# Shaping a helical minibinder against maintenance system killer protein

The target was maintenance system killer protein, possibly a single domain of it. Its binding site lay mostly on β-strands and neighbouring loops, on a surface rich in arginine and lysine.

Target sequence: MNKPIHITEMRKQLDIAAIRKQLVNLKCWKLKTGDIIEYKGWLVKSGHWRGGTHRLINPNNRQIREVRDVCIFEFMGAEIYM

The starting binder, 71 residues in three helices: MSEKIEKLSKELDKLLDELYEEVYENPKFEKYHEEYIDKMEDLDEDDVEADLEIQLEFIKEILEKIEKAKS

Structure prediction before any mutation:
């Protein structure tokens, strides 16, 4: 497990990944249920929102998912703290 | 999934990107945006037809609200 990173740094790394078209790995929970969702090897869409979300693209089938930044608890193998 | 559905999915995705510029800093759309995220979280990873239905409903709500603002 990589050293934990602060959510602000994670948000910056998500924005960088979007610009550089780099794949990300992250884990988050569903807001309604608390169930864990894992995204392995997804692209990030540009245009980070002030509303605190990022959109992810599955490069294999082009599905779009939107994740709430505060629900992400692991990013690129590092735990997220606030 | 059929080739036609995949093509329509890409077109809706592109339209959603264009509409997101109108949505992202507008509190009038916040509730619809939150509902969209919640519904997408409930879907199975491979259910592209359900993705299209929820994306279309979200776009429809945004367009209807934009139309009302123009009148």

All structures and outcomes here were computed predictions, and none was measured in an experiment. Each mutant was made from the best design so far, called the reference, and compared with it.

At the start, the binder's helix 1 lay along target Lys45, Arg55, Arg62 and Ile64. Helix 2 met target Lys30, Lys32, Arg65, Glu66 and Arg68, while helix 3 reached target Gln63 and Arg65.

## Helix 2 and the start of helix 1

The helix 2 swap Glu41→Trp came out far behind in the prediction. Glu41 had formed a salt bridge with target Arg68, rested against target Lys30 and Ile37, and made a backbone hydrogen bond with that lysine. The mutant could not be placed reliably on the target, so lost charge and added bulk were only plausible causes.

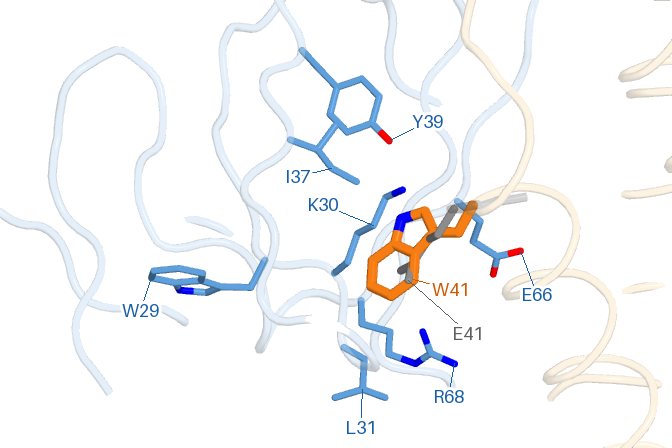
Glu41→Trp is shown with the old side chain gray, the new one orange, and target residues including Lys30, Ile37 and Arg68 blue. Throughout, dashed lines are the polar contacts of just the one model drawn; the text goes by what most predictions agree on, which may be fewer bonds.

With Met40→Val, predicted binding was weaker. The methionine had lain against target Arg65, and the mutant's position was uncertain. Valine is short, branches close to the backbone and suits helices less well, so it may have cost reach or helix stability.

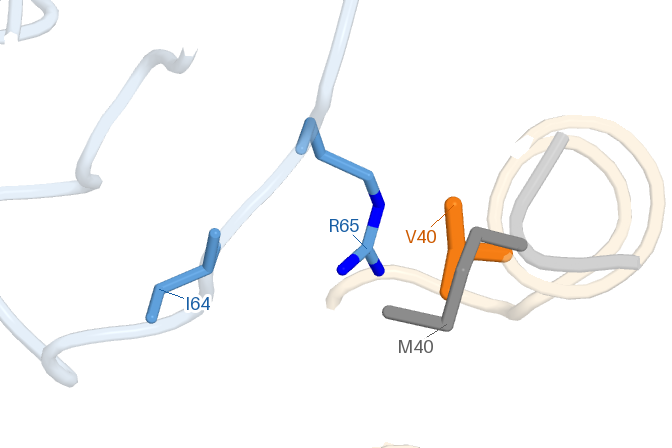
Met40→Val is shown beside target Ile64 and Arg65.

Glu6→Ala, early in helix 1, was predicted to be tolerated, with no clear change. Neither side chain held a lasting contact with the target. Binder Asp13 gained salt bridges to target Lys45 and Arg55 without evident benefit, and the swap was not kept.

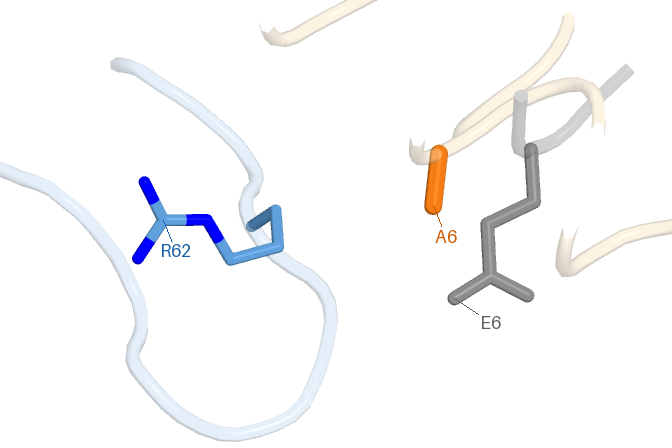
Glu6→Ala is shown near target Arg62.

Glu41→Phe scored far below the reference. As with tryptophan, no dependable bound arrangement emerged. A phenyl ring cannot replace a salt bridge to target Arg68, which suggested that this position needed more than a surface to press against the target.

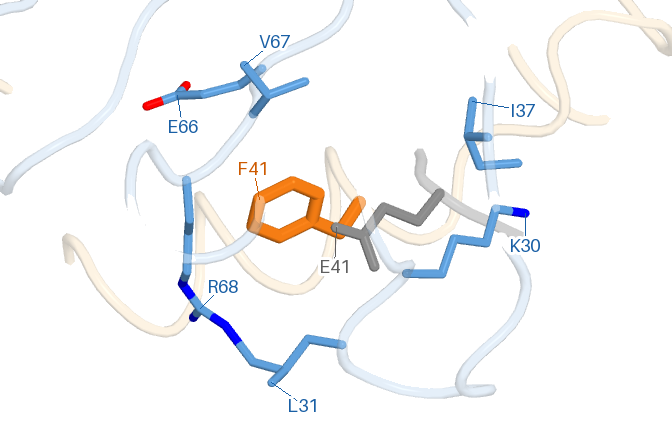
Glu41→Phe is shown with target Lys30, Ile37 and Arg68.

The modelled interaction got weaker with Glu34→Trp, earlier in helix 2. Glu34 had also paired with target Arg68, whose guanidinium group can engage several carboxylates at once. Removing one probably weakened that network, although the mutant's placement was too uncertain to show new contacts.

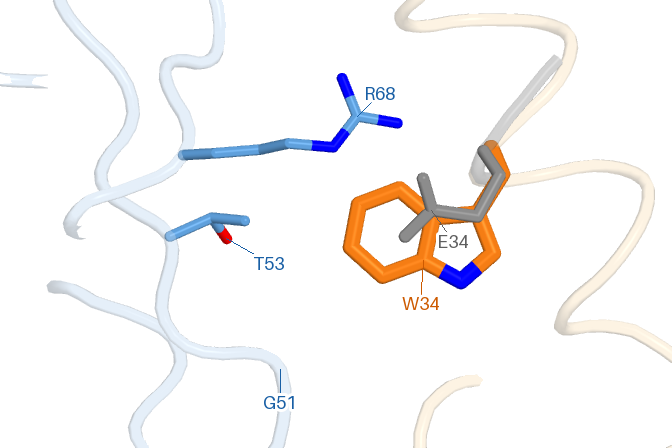
Glu34→Trp is shown with target Gly51, Thr53 and Arg68.

Binder Ile37→Tyr was predicted to be severely damaging. This isoleucine had sat among the acids of helix 2, nestled against target Glu66 and Arg68. The mutant found no convincing position, perhaps because a long phenolic ring did not fit there. The starting design remained the reference.

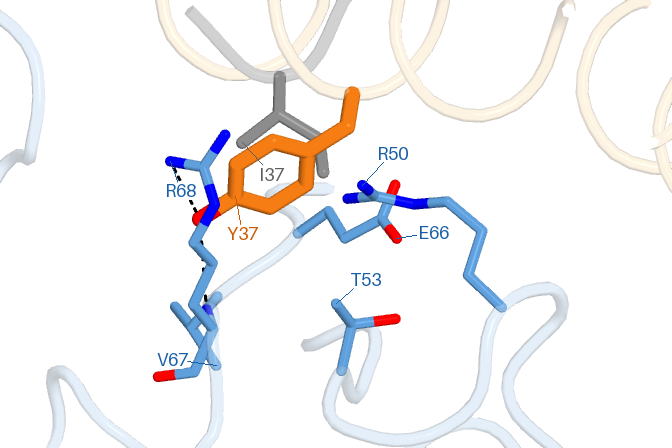
Binder Ile37→Tyr is shown with target Thr53, Glu66 and Arg68.

## The far end of helix 1 and the loop after helix 2

Tyr24→Asp came out far ahead in the prediction and became the reference. The tyrosine, late in helix 1, had no consistent partner, whereas aspartate leaned on target His48 and hydrogen-bonded to the backbone of target Trp49. A short carboxylate is a good acceptor for a backbone NH and may have anchored this end of the helix.

Contacts also shifted elsewhere. Binder Met1, Ser9 and Leu12 settled against target Asn61, Arg62 and Ile64, respectively, while binder Asp13 lost touch with target Ile64 and binder Tyr20 with target Arg55.

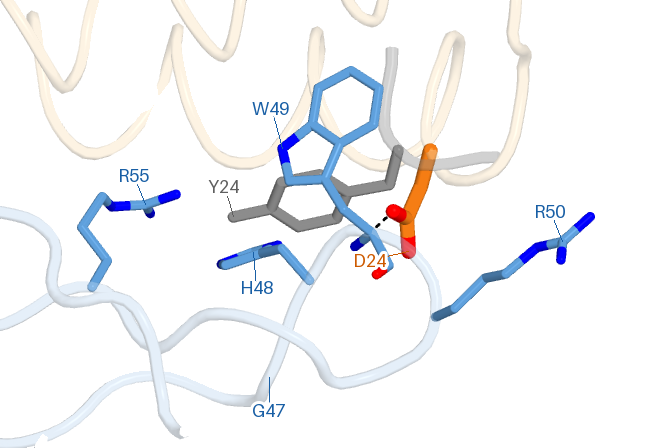
Tyr24→Asp is shown with target His48, Trp49 and Arg50.

Asp44→Ala, in the loop after helix 2, scored about level with the reference and was not carried forward. A backbone hydrogen bond with target Arg65 disappeared, and alanine made no stable contact in its place. Among other shifts, binder Ser9 gained a hydrogen bond to the backbone of target Arg62, and binder Asp17 lost its bridge to target Lys45. The loop contact appeared dispensable, or its loss was offset.

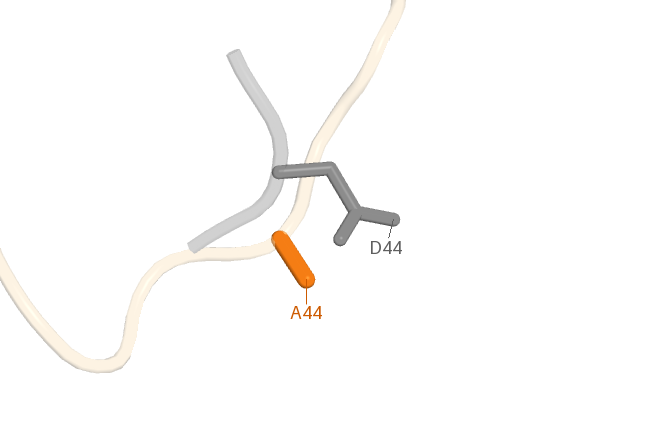
Asp44→Ala is shown with no target residue close enough to draw.

## The acids of helices 1 and 3

Predicted binding was much weaker with Asp13→Ser. In the reference, this helix 1 aspartate had formed salt bridges with target Lys45, Arg55 and Arg62, plus a backbone hydrogen bond with Arg55. Serine only grazed target Ile64, and the packing by binder Met1, Ser9 and Leu12 was lost too. A small neutral hydroxyl apparently could not stand in for a charge amid so many basic groups.

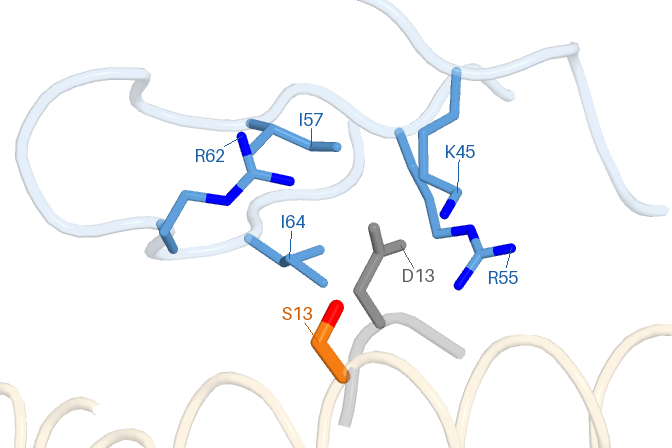
Asp13→Ser is shown with target Lys45, Arg55, Arg62 and Ile64.

On helix 3, Asp51→Tyr fell far behind in the prediction. The aspartate had touched and hydrogen-bonded to target Gln63 and formed a salt bridge with target Arg65. Tyrosine lay against that arginine and hydrogen-bonded to it, but the charge pairing and the glutamine contacts were gone. Neutral contact with the same partner seemed a poor substitute.

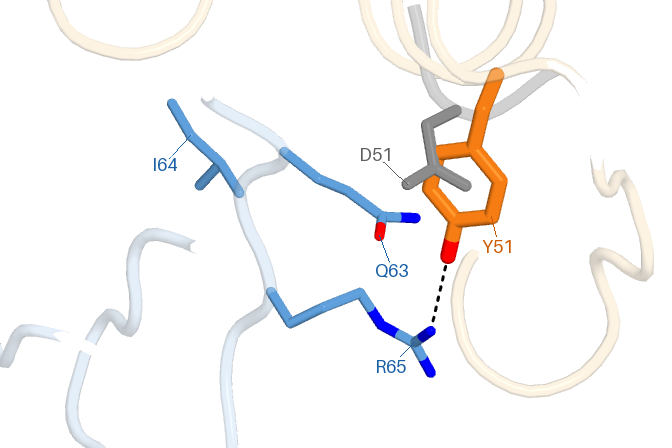
Asp51→Tyr is shown with target Gln63, Ile64 and Arg65.

Asp17→Asn, in the middle of helix 1, scored far below the reference. Salt bridges to target Lys45 and Arg55 gave way to a hydrogen bond with Arg55, and distant losses included the bridge from binder Asp38 to target Lys32. Asparagine has nearly the shape of aspartate, so the comparison pointed to charge as the important property.

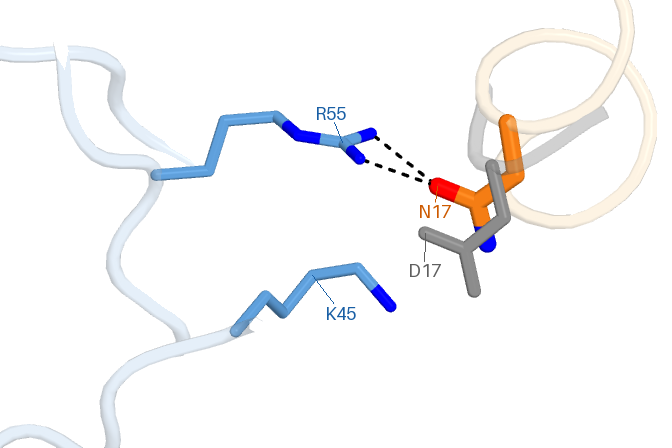
Asp17→Asn is shown with target Lys45 and Arg55.

With Asp17→Gln, the modelled interaction also got much weaker. Glutamine likewise replaced the salt bridges with a hydrogen bond to target Arg55. Its extra length brought no rescue, supporting the inference that the site needed a negative charge.

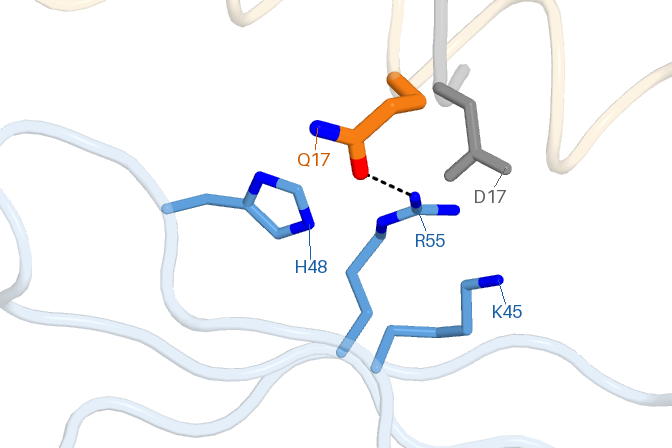
Asp17→Gln is shown with target Lys45, His48 and Arg55.

The paired swaps Leu16→Glu and Asp17→Val were predicted to be highly damaging. Leu16 had rested on target Arg55 and Ile64. Glutamate gained a salt bridge to that arginine, but left the isoleucine and came close to the like charge of target Glu66. Valine gave up the salt bridges of Asp17 and scarcely reached target Arg55. Moving the acid by one residue may have traded attraction for repulsion, though the effects of the two swaps could not be separated.

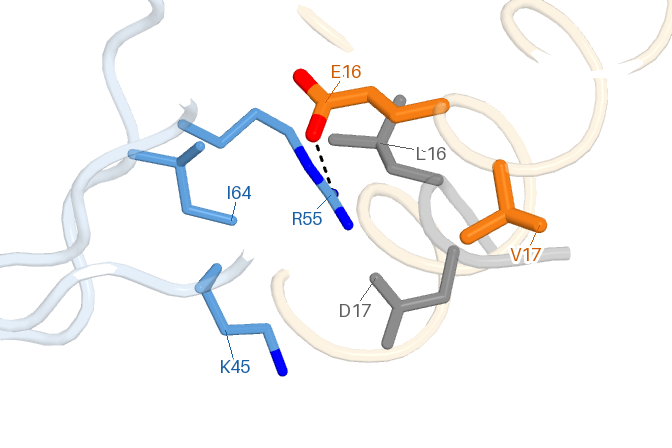
Leu16→Glu and Asp17→Val are shown with target Lys45, Arg55 and Ile64.

## The amino terminus and the charged core of the interface

Met1→Pro was predicted to be advantageous and joined Asp24 in the reference. Methionine had touched target Asn61, while proline lay against both Asn61 and Arg62. Binder Ile5 also met that arginine, binder Ser9 hydrogen-bonded to its backbone, and binder Tyr20 returned to target Arg55. The compact ring may have seated the terminus better, outweighing losses that included the bridge from binder Asp13 to target Arg62.

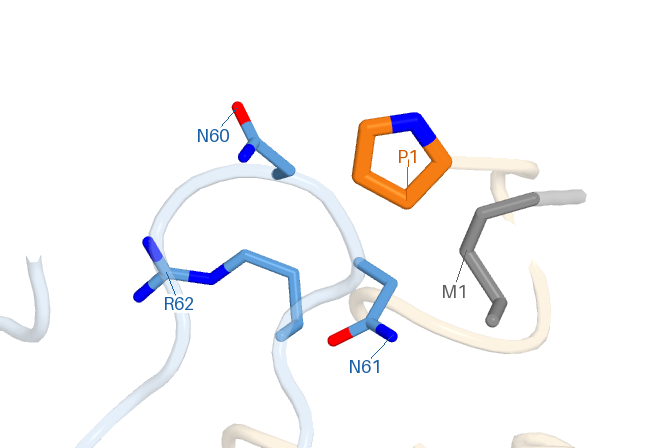
Met1→Pro is shown with target Asn60, Asn61 and Arg62, with the old binder laid onto the new pose.

Asp13→Ser, made this time in the Pro1 reference, came out behind in the prediction. The salt bridges to target Lys45 and Arg55 and the backbone hydrogen bond vanished, leaving faint contact with target Arg55 and Ile64. The penalty was smaller than before, possibly because Asp13 no longer had a bridge to target Arg62 to lose.

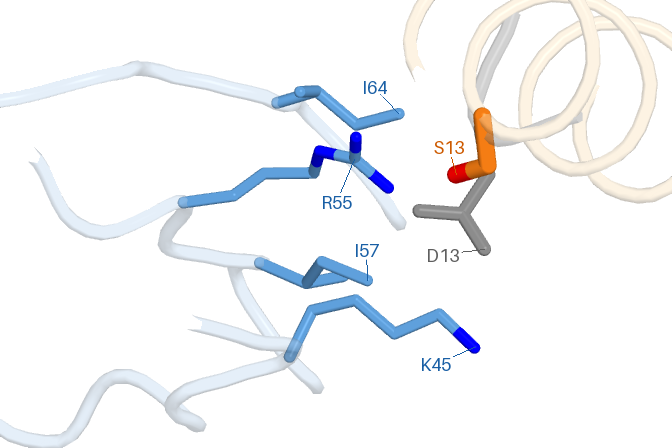
Asp13→Ser is shown with target Lys45, Arg55 and Ile64.

Predicted binding was weaker with Glu41→Tyr. Tyrosine preserved the packing and backbone hydrogen bond with target Lys30, but lost the bridge to target Arg68 and a hydrogen bond to the backbone of target Leu31. Farther away, binder Asp24 lost the hydrogen bond to target His48 and the bridge to target Arg50 that it had by then acquired. Every aromatic tried at position 41 had thus scored below glutamate, consistent with a need for its carboxylate, its slimmer shape or both.

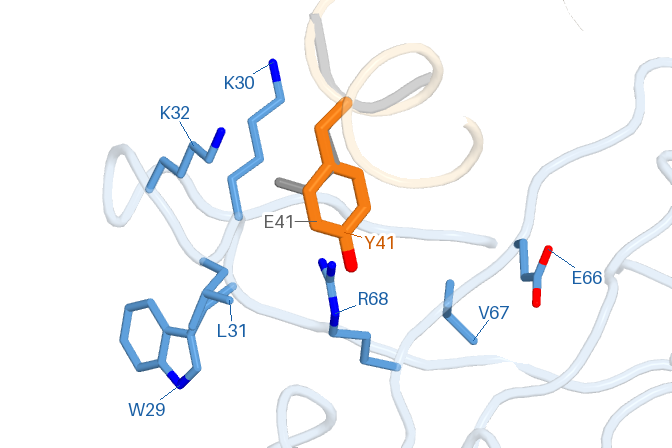
Glu41→Tyr is shown with target Lys30, Leu31 and Arg68.

## Where helices 1 and 2 meet target Glu66

Together, Tyr20→His and Met40→Gln scored above the reference, and both were carried forward. Tyr20 had lain against target His48, Arg55 and Glu66 and hydrogen-bonded to the glutamate. Histidine stayed against target His48 and hydrogen-bonded to both Arg55 and Glu66, as suits a ring that can accept and donate.

Met40 had by then only brushed target Arg65, whereas glutamine pressed against target Arg65 and Glu66 and hydrogen-bonded to the latter's backbone. Unlike valine, it retained methionine's reach and added a polar tip. Elsewhere, binder Asp51 gained packing with target Gln63, and binder Asp38 lost its bridge to target Lys32. Neither swap was tried alone, so the credit belonged to the pair.

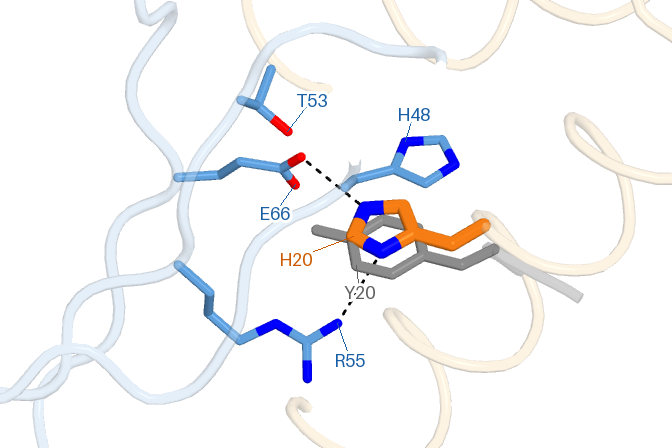
Tyr20→His is shown with target His48, Thr53, Arg55 and Glu66.

His20→Arg left predicted binding about unchanged and was not kept. In place of the histidine's contacts, arginine lay against target Trp49, hydrogen-bonded to target Thr53 and formed a salt bridge with target Glu66. It also brought positive charge close to target Arg55, and binder His33 lost its hold on target Glu66. The gains and costs plausibly cancelled.

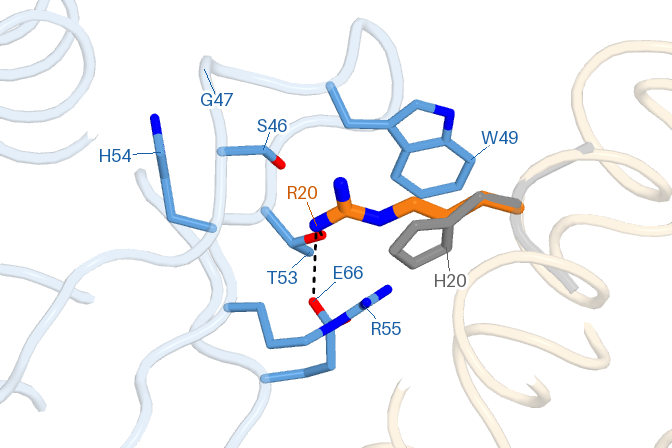
His20→Arg is shown with target Trp49, Thr53, Arg55 and Glu66.

## The whole interface

The best design carried Met1→Pro, Tyr20→His, Tyr24→Asp and Met40→Gln. It came out far ahead of the start in the prediction, and its interface was modelled with confidence.

Its sequence: PSEKIEKLSKELDKLLDELHEEVDENPKFEKYHEEYIDKQEDLDEDDVEADLEIQLEFIKEILEKIEKAKS

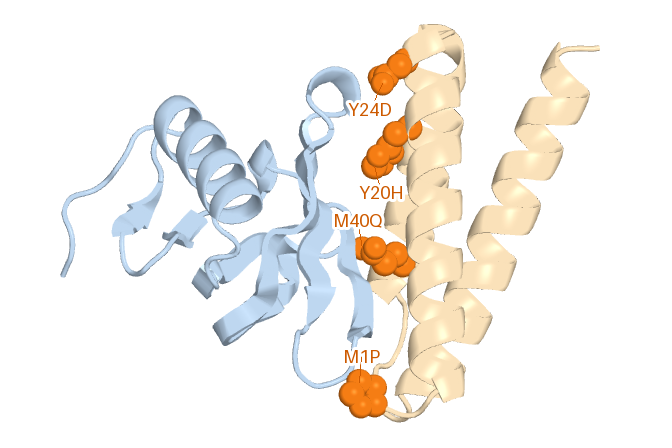
The final complex is shown with the target pale blue, the binder pale orange, and the side chains that differ from the start as orange spheres.

The predictions favored well-placed acids against this basic surface. Binder Asp13 and Asp17 served the patch around target Lys45 and Arg55, binder Glu34 and Glu41 paired with target Arg68, and binder Asp51 with target Arg65. The largest gain came from Asp24, which ended up engaging target His48 and Arg50.

Between those charges, the predictions favored compact packing from binder Pro1 and Ile37, and the hydrogen-bonding combination of binder His20 and Gln40 around target Glu66. Arginine was tolerated at binder position 20, as was alanine at 44 and 6, although Glu6 was tested before it formed its eventual salt bridge to target Arg62.

The changes to avoid, by these predictions, were neutral replacements at binder positions 13, 17 and 51, large aromatics at 34, 37 and 41, valine at 40, and moving the acid from 17 to 16. Where a binder acid faced a target arginine, keeping a hydrogen bond did not make up for giving up the charge.